# Designing a minibinder against Protein MIX23

The target is Protein MIX23 from Neoptera.

Target sequence: MATTSVQCGDFLEFQDLLKKMRLIDDKIIYMLNTTIPTESFKGQVDPTAQCKDLFQQIESEHAHRERAITKCLNVTKEKVMHMKKLKDNGDESTTLLKNLRKEQNKLRLLQSELNIEEVVRKRTVQVYYERCRGFYKPPHMDT

Starting binder: VPPYYRYRYFRLLRDYIFYKILRKVDRVQRRIARRIDDDDDDDEVDEAEEVVEELVEELARLVAR

Folding the sequences together gives this model.
């Protein structure tokens, strides 16, 4: 939830963090595939409650990852804005222009991560629906 | 052979393919990040970004099924 340092300075470190957070979706999918009954129900497990809890976890984990990406994206946008202001005020140094280009490319990488996060979310929700639709239908699942 | 068994196997294969494509996206993005620091070739960065876009579209199509 809280971050203790700025992880947005190095995309590779941020991506490693993001991959770790996405492992939670793999665990959710594993649980959906192994613990939710498929056709016959003989167990003592309450699949409606379990499906409700898993959906809440899906939403929570996606929101967490999306906030992390958006925070980093905003930090990078601010750096780009600052360097563009220096350029607009007449700084034509090669160093400034190279650094501006590097941050603009980093911005594209972060925007791609936001797009990937949406696809990862949709995959997890797809598996959720396939396993849980007979037990629990969350509000606003159609989004 | 009941149809549900073949459908379940298809779901497992789909999920495996999703993971493989996602790992490839990861590799290409890491290559881009290293090239940005290297300063040598903006054309290669632009080409690699196009590859990422195509792979993300492929992921989206796989999930839409």

All structures and binding outcomes here come from computational prediction rather than measurement.

## Candidate 1

The binder's replacements are tyrosine 7 to isoleucine, arginine 11 to tyrosine, arginine 14 to threonine and glutamine 29 to tyrosine. Tyr7 has no steady contact, both arginines pair with target Glu130, and Gln29 hydrogen-bonds to target Gln15 and the Leu109 backbone.

This is a far poorer predicted binder. Tyr29 packs broadly but loses those hydrogen bonds, and both salt bridges disappear, so lost polar pairing may be responsible.

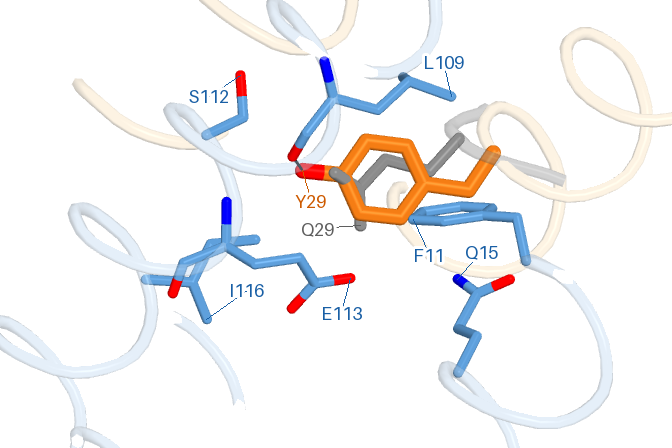
Glutamine 29 to tyrosine near target Gln15, Leu109 and Ile116, with the old side chain gray, the new one orange and target residues blue. In every panel, a dashed line is a polar contact in that particular model; only those that persist from model to model count as bonds in the text.

## Candidate 2

Binder tyrosine 4, isoleucine 17 and arginine 65 each go to leucine, and glutamate 49 to isoleucine. Glu49 lies against target Arg108, and the Arg65 backbone bonds to target Gln126; the others lack steady contacts.

Predicted binding is about unchanged, and the starting design remains the incumbent. Ile49 adds target Asn105 while Leu65 only grazes Gln126, possibly an even trade.

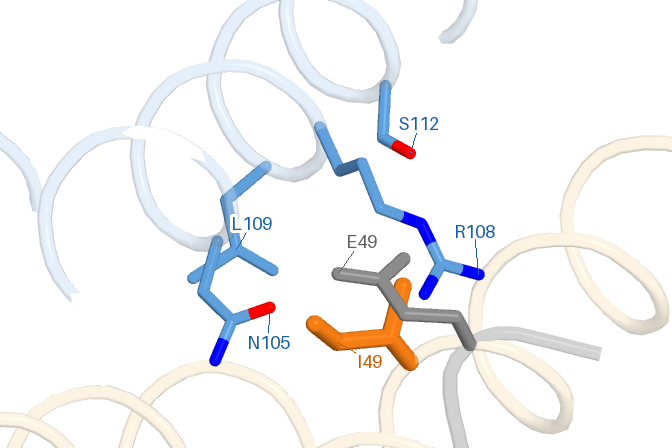
Glutamate 49 to isoleucine beside target Asn105 and Arg108.

## Candidate 3

The binder changes are arginine 8 to tryptophan, glutamine 29 to tyrosine and arginine 30 to leucine. Arg8 sits near the like-charged target Arg131, Gln29 bonds to target Gln15, and Arg30 pairs with target Asp16.

The calculation disfavors this candidate. Tyr29 finds target Ser112, but neither it nor Leu30 bonds to Gln15. These losses and the missing Asp16 salt bridge may outweigh any relief of repulsion.

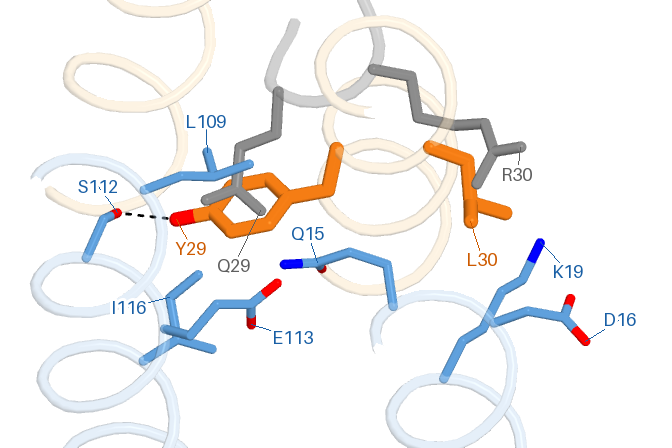
Glutamine 29 to tyrosine and arginine 30 to leucine near target Gln15, Asp16 and Ser112.

## Candidate 4

Here binder arginine 30 goes to histidine, alanine 33 to isoleucine, valine 45 to asparagine and valine 63 to aspartate. On the target, Arg30 pairs with Asp16, Ala33 touches Phe11 and Leu12, Val45 grazes Asn105, and Val63 rests on Lys122 and Arg123.

It is predicted to bind much more weakly. His30 reduces the salt bridge to a hydrogen bond, and Asp63 touches only Arg123. Both are plausible costs, the latter suggesting a preference for nonpolar packing.

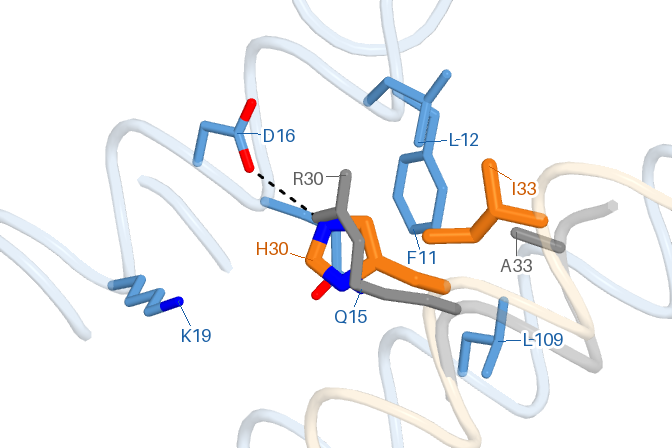
Arginine 30 to histidine and alanine 33 to isoleucine near target Phe11, Leu12 and Asp16.

## Candidate 5

Binder aspartates 26 and 42 go to tyrosine, glutamine 29 to arginine and leucine 59 to glycine. The aspartates pair with target Lys19 and Arg101 respectively, Gln29 bonds to target Gln15, and Leu59 brushes target Val119.

The result is a poorer predicted binder. Arg29 gains a salt bridge to target Glu113, but the tyrosines forfeit theirs, and glycine may loosen the second helix.

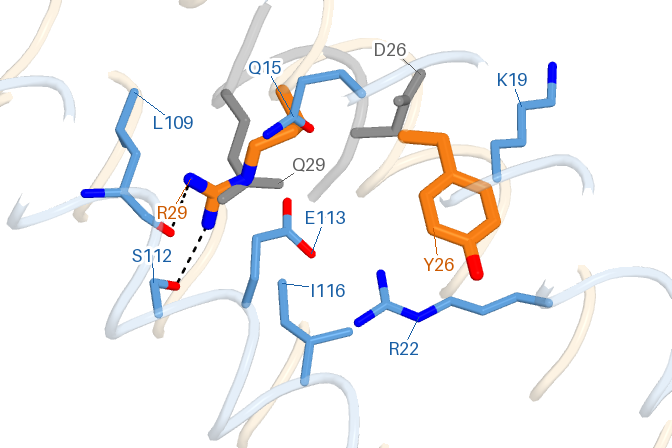
Glutamine 29 to arginine and aspartate 26 to tyrosine near target Gln15, Lys19 and Glu113.

## Candidate 6

In the binder, aspartate 26 goes to proline and aspartates 37 and 46 to tyrosine. Asp26 engages target Gln15 and Lys19, Asp37 grazes target Lys102, and Asp46 pairs with target Arg108.

The calculation strongly disfavors it and cannot place the binder reliably. Proline may disrupt the first helix, and the lost acids probably suited this basic surface.

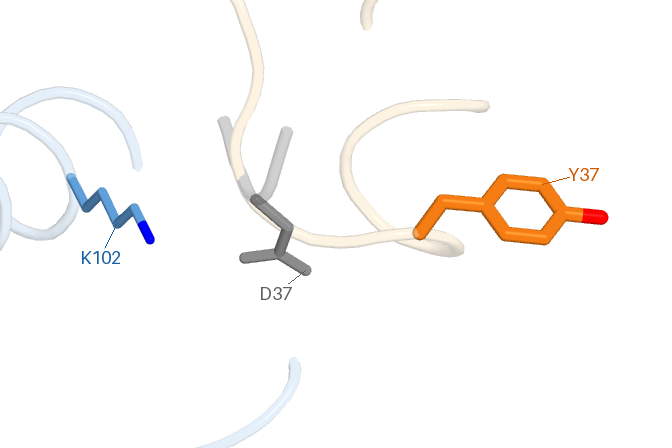
Aspartate 37 to tyrosine near target Lys102, with the variant laid onto the earlier design's pose.

## Candidate 7

The binder takes phenylalanine 18 to tyrosine, alanine 33 to glutamine and valine 45 to isoleucine. On the target, Phe18 covers Val119, Val120 and Arg123, Ala33 meets Phe11 and Leu12, and Val45 skims Asn105.

Predicted to bind more tightly, this becomes the incumbent. Ile45 packs against Asn105, and binder Leu59 and Val63 settle onto Val119. Tyr18 keeps only Arg123 and Gln33 only Leu12, so closer packing of the second helix may explain the gain.

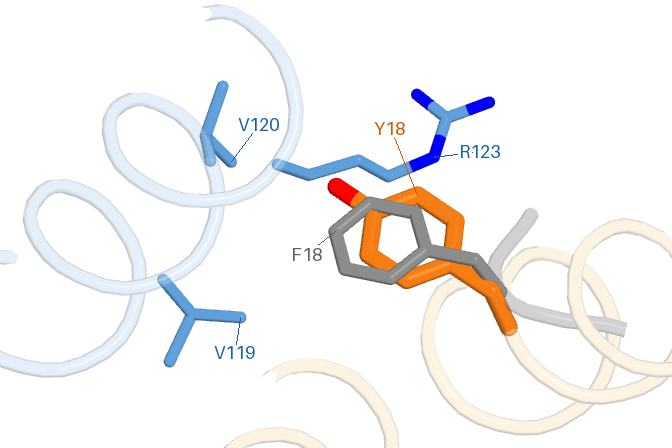
Phenylalanine 18 to tyrosine beside target Val119, Val120 and Arg123.

## Candidate 8

Binder arginine 11 goes to methionine, and tyrosine 19 and valine 63 to phenylalanine. Arg11 pairs with target Glu130, Tyr19 bonds to target Asp26 and Arg123, and Val63 contacts target Val119, Lys122 and Arg123.

The calculation shows no real preference, so the incumbent stays. Met11 loses contact, while both phenylalanines preserve packing. The Arg11 salt bridge and Tyr19 hydroxyl appear dispensable.

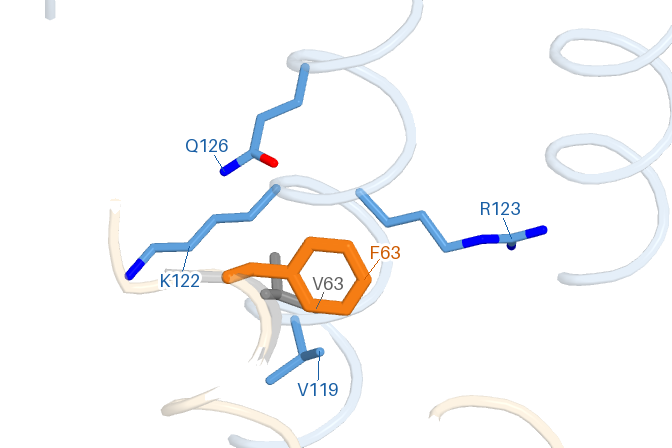
Valine 63 to phenylalanine near target Val119, Arg123 and Gln126.

## Candidate 9

Binder aspartate 15 goes to serine, tyrosine 18 back to phenylalanine and arginine 34 to glutamate. Asp15 pairs with target Arg123, Tyr18 leans on it, and Arg34 has no steady partner.

Weaker binding is predicted. Phe18 regains target Val119 and Val120, but Ser15 offers Arg123 only a hydrogen bond. The missing charge may matter, though the reversion could contribute.

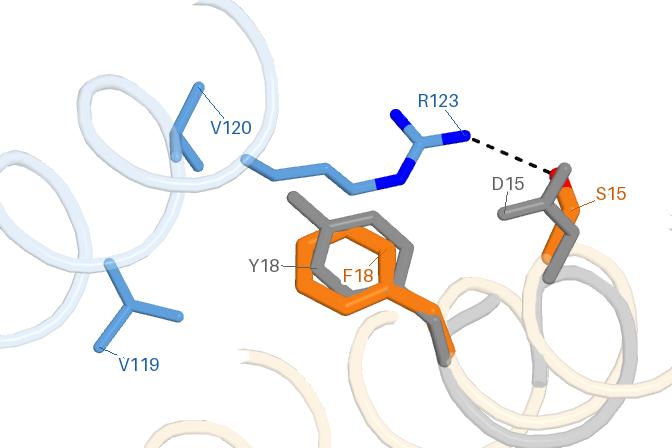
Tyrosine 18 to phenylalanine and aspartate 15 to serine around target Val119, Val120 and Arg123.

## Candidate 10

The binder replacements are aspartate 41 to proline, glutamate 49 to isoleucine, glutamate 53 to phenylalanine and valine 56 to isoleucine. Loop residue Asp41 has no steady contact, both glutamates meet target Arg108, and Val56 touches target Asn115 and Ile116.

This is a better predicted binder, and all four replacements pass into the new incumbent. On the target, Ile49 adds Asn105, Phe53 covers Gln111 and Ser112, and Ile56 also reaches Ser112. Broader packing plausibly outweighs the lost Glu53 salt bridge, though no replacement is isolated.

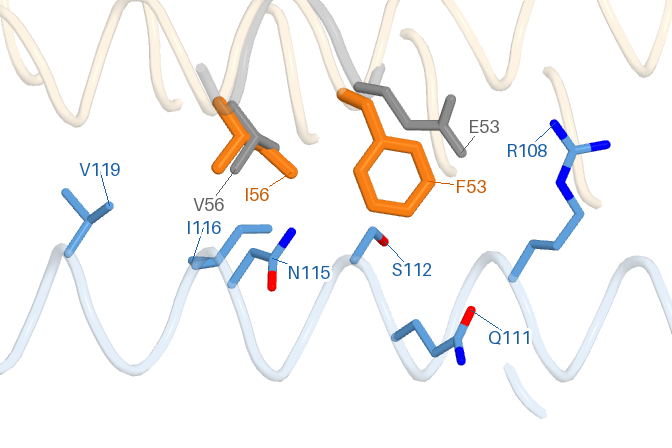
Valine 56 to isoleucine and glutamate 53 to phenylalanine along target Gln111, Ser112 and Ile116.

## Candidate 11

Binder tyrosine 7 and glutamine 29 go to phenylalanine, and valine 63 to alanine. Tyr7 now bonds to target Glu130, and Gln29 to target Gln15, Ser112 and Glu113. Val63 packs around target Val119 and Arg123.

Predicted binding is far weaker. Phe7 loses contact, Phe29 bonds only through its backbone, and Ala63 retains just Arg123. Lost hydrogen bonds and thinner packing probably combine.

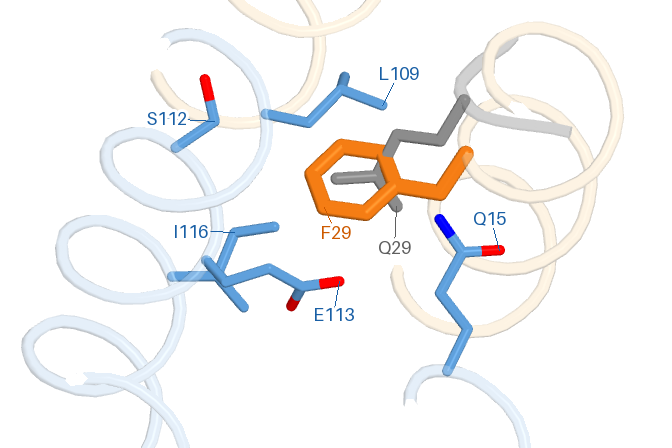
Glutamine 29 to phenylalanine among target Gln15, Ser112 and Glu113.

## Candidate 12

Binder tyrosine 16 and phenylalanine 53 go to methionine, tyrosine 19 to histidine and isoleucine 49 to phenylalanine. Tyr16 lacks steady contacts. On the target, Tyr19 engages Asp26 and Arg123, Ile49 meets Asn105 and Arg108, and Phe53 covers Gln111 and Ser112.

It is predicted to bind about as tightly as the incumbent, which stays. His19 and Met53 make only glancing contact, perhaps offset by Phe49 reaching target Leu109.

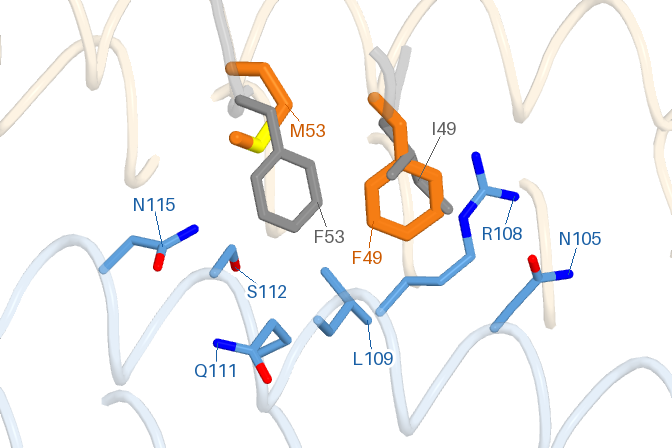
Isoleucine 49 to phenylalanine and phenylalanine 53 to methionine near target Arg108, Leu109 and Asn115.

## Candidate 13

The binder takes tyrosine 19 to histidine, arginine 30 to lysine, isoleucine 32 to threonine and isoleucine 49 to leucine. Their target partners include Arg123, Asp16, Leu109 and Arg108, respectively.

Neither favored nor disfavored by the calculation, it leaves the incumbent in place. Each new residue keeps that partner, and Lys30 preserves the salt bridge, suggesting that either positive side chain serves.

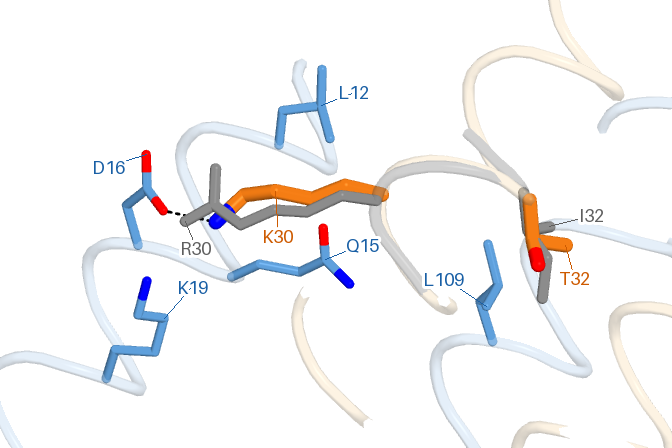
Arginine 30 to lysine and isoleucine 32 to threonine near target Asp16 and Leu109.

## Candidate 14

Binder tyrosine 18 goes to glutamate, leucine 22 to isoleucine and arginine 30 to asparagine. Tyr18 rests on target Arg123, Leu22 brushes target Ile116, and Arg30 contacts target Leu12 and Asp16.

A poorer predicted binder results. Glu18 pairs with Arg123 as binder Asp15 loses that pairing, and Ile22 reaches target Val120. Short, neutral Asn30 gives up the Asp16 salt bridge, a likely cost.

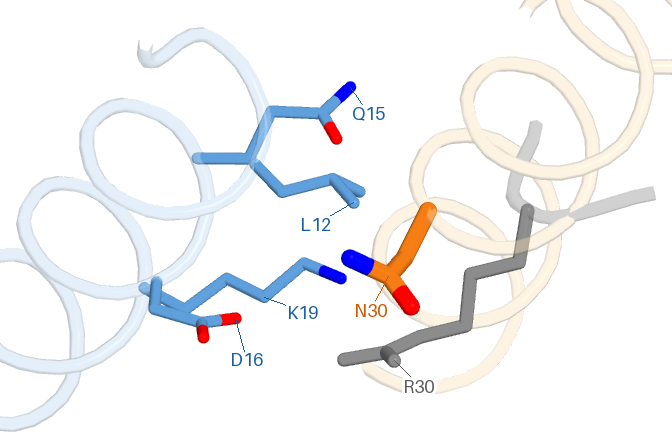
Arginine 30 to asparagine near target Leu12 and Asp16.

## Candidate 15

Binder tyrosine 19 goes to tryptophan, glutamine 29 to proline and glutamate 50 to tyrosine. Tyr19 engages target Asp26 and Arg123, Gln29 bonds to target Gln15, Ser112 and Glu113, and Glu50 has no steady contact.

The calculation disfavors this set. Trp19 and Tyr50 find no lasting partners, and Pro29 touches only target Phe11. Proline removes the glutamine's hydrogen bonds and may distort the helix.

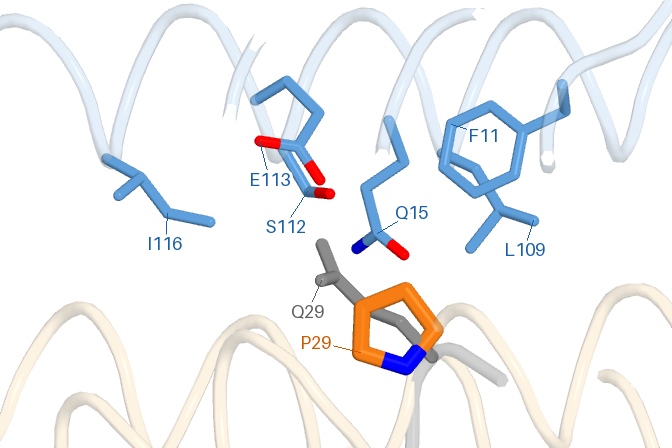
Glutamine 29 to proline near target Phe11, Gln15 and Glu113.

## Candidate 16

The binder replacements are tyrosine 7 to glutamate, isoleucine 32 to threonine, isoleucine 36 to valine and phenylalanine 53 to tyrosine. On the target, Tyr7 bonds to Glu130, Ile32 touches Leu109, Ile36 meets Lys102 and Asn105, and Phe53 covers Gln111 and Ser112.

It is predicted to bind far more weakly, and the pose shifts. Glu7 pairs with target Arg123, Tyr53 bonds to the target backbone, and Thr32 and Val36 only skim target Lys98. These new bonds may pull the binder out of register; Thr32, tolerated earlier, seems an unlikely sole cause.

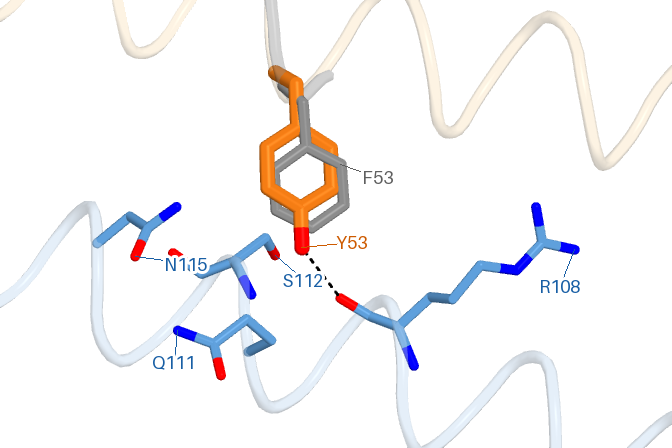
Phenylalanine 53 to tyrosine near target Arg108 and Ser112.

## The best design and what the target wants

Candidate 10, which also carries the replacements from candidate 7, is the best predicted binder and has a confidently modelled interface.

Final sequence: VPPYYRYRYFRLLRDYIYYKILRKVDRVQRRIQRRIDDDDPDDEIDEAIEVVFELIEELARLVAR

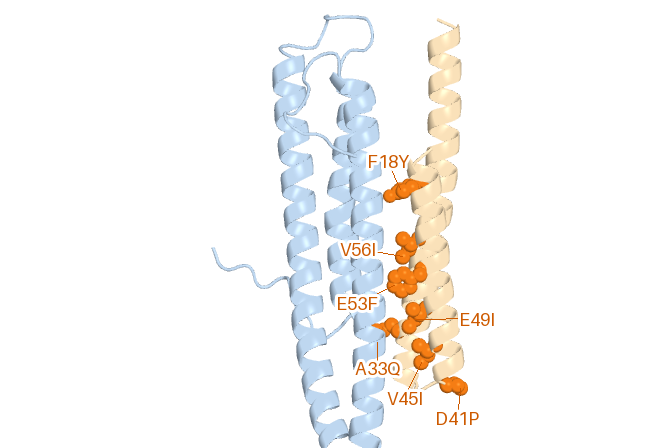
The final complex, with the target pale blue, the binder pale orange and side chains that differ from the start as orange spheres.

Because replacements came in groups, these preferences are inferences. On the binder's first helix, the predictions favor polar partners: glutamine at 29 for target Gln15, Ser112 and Glu113, arginine or lysine at 30 for target Asp16, and aspartates at 15 and 26 for target Arg123 and Lys19. Tyrosines at 7 and 18 also seem worth keeping, while positions 11 and 19 allow some variation.

In the loop and early second helix, the favored design keeps aspartates at 39, 42 and 46 facing target Lys98, Lys102, Arg101 and Arg108. Further along, the predictions favor substantial nonpolar side chains at binder positions 49, 53, 56, 59 and 63, covering the target helix from Asn105 to Arg123.

They argue against replacing binder Gln29, neutralizing position 30, putting alanine or aspartate at 63, and placing proline or glycine within the helices.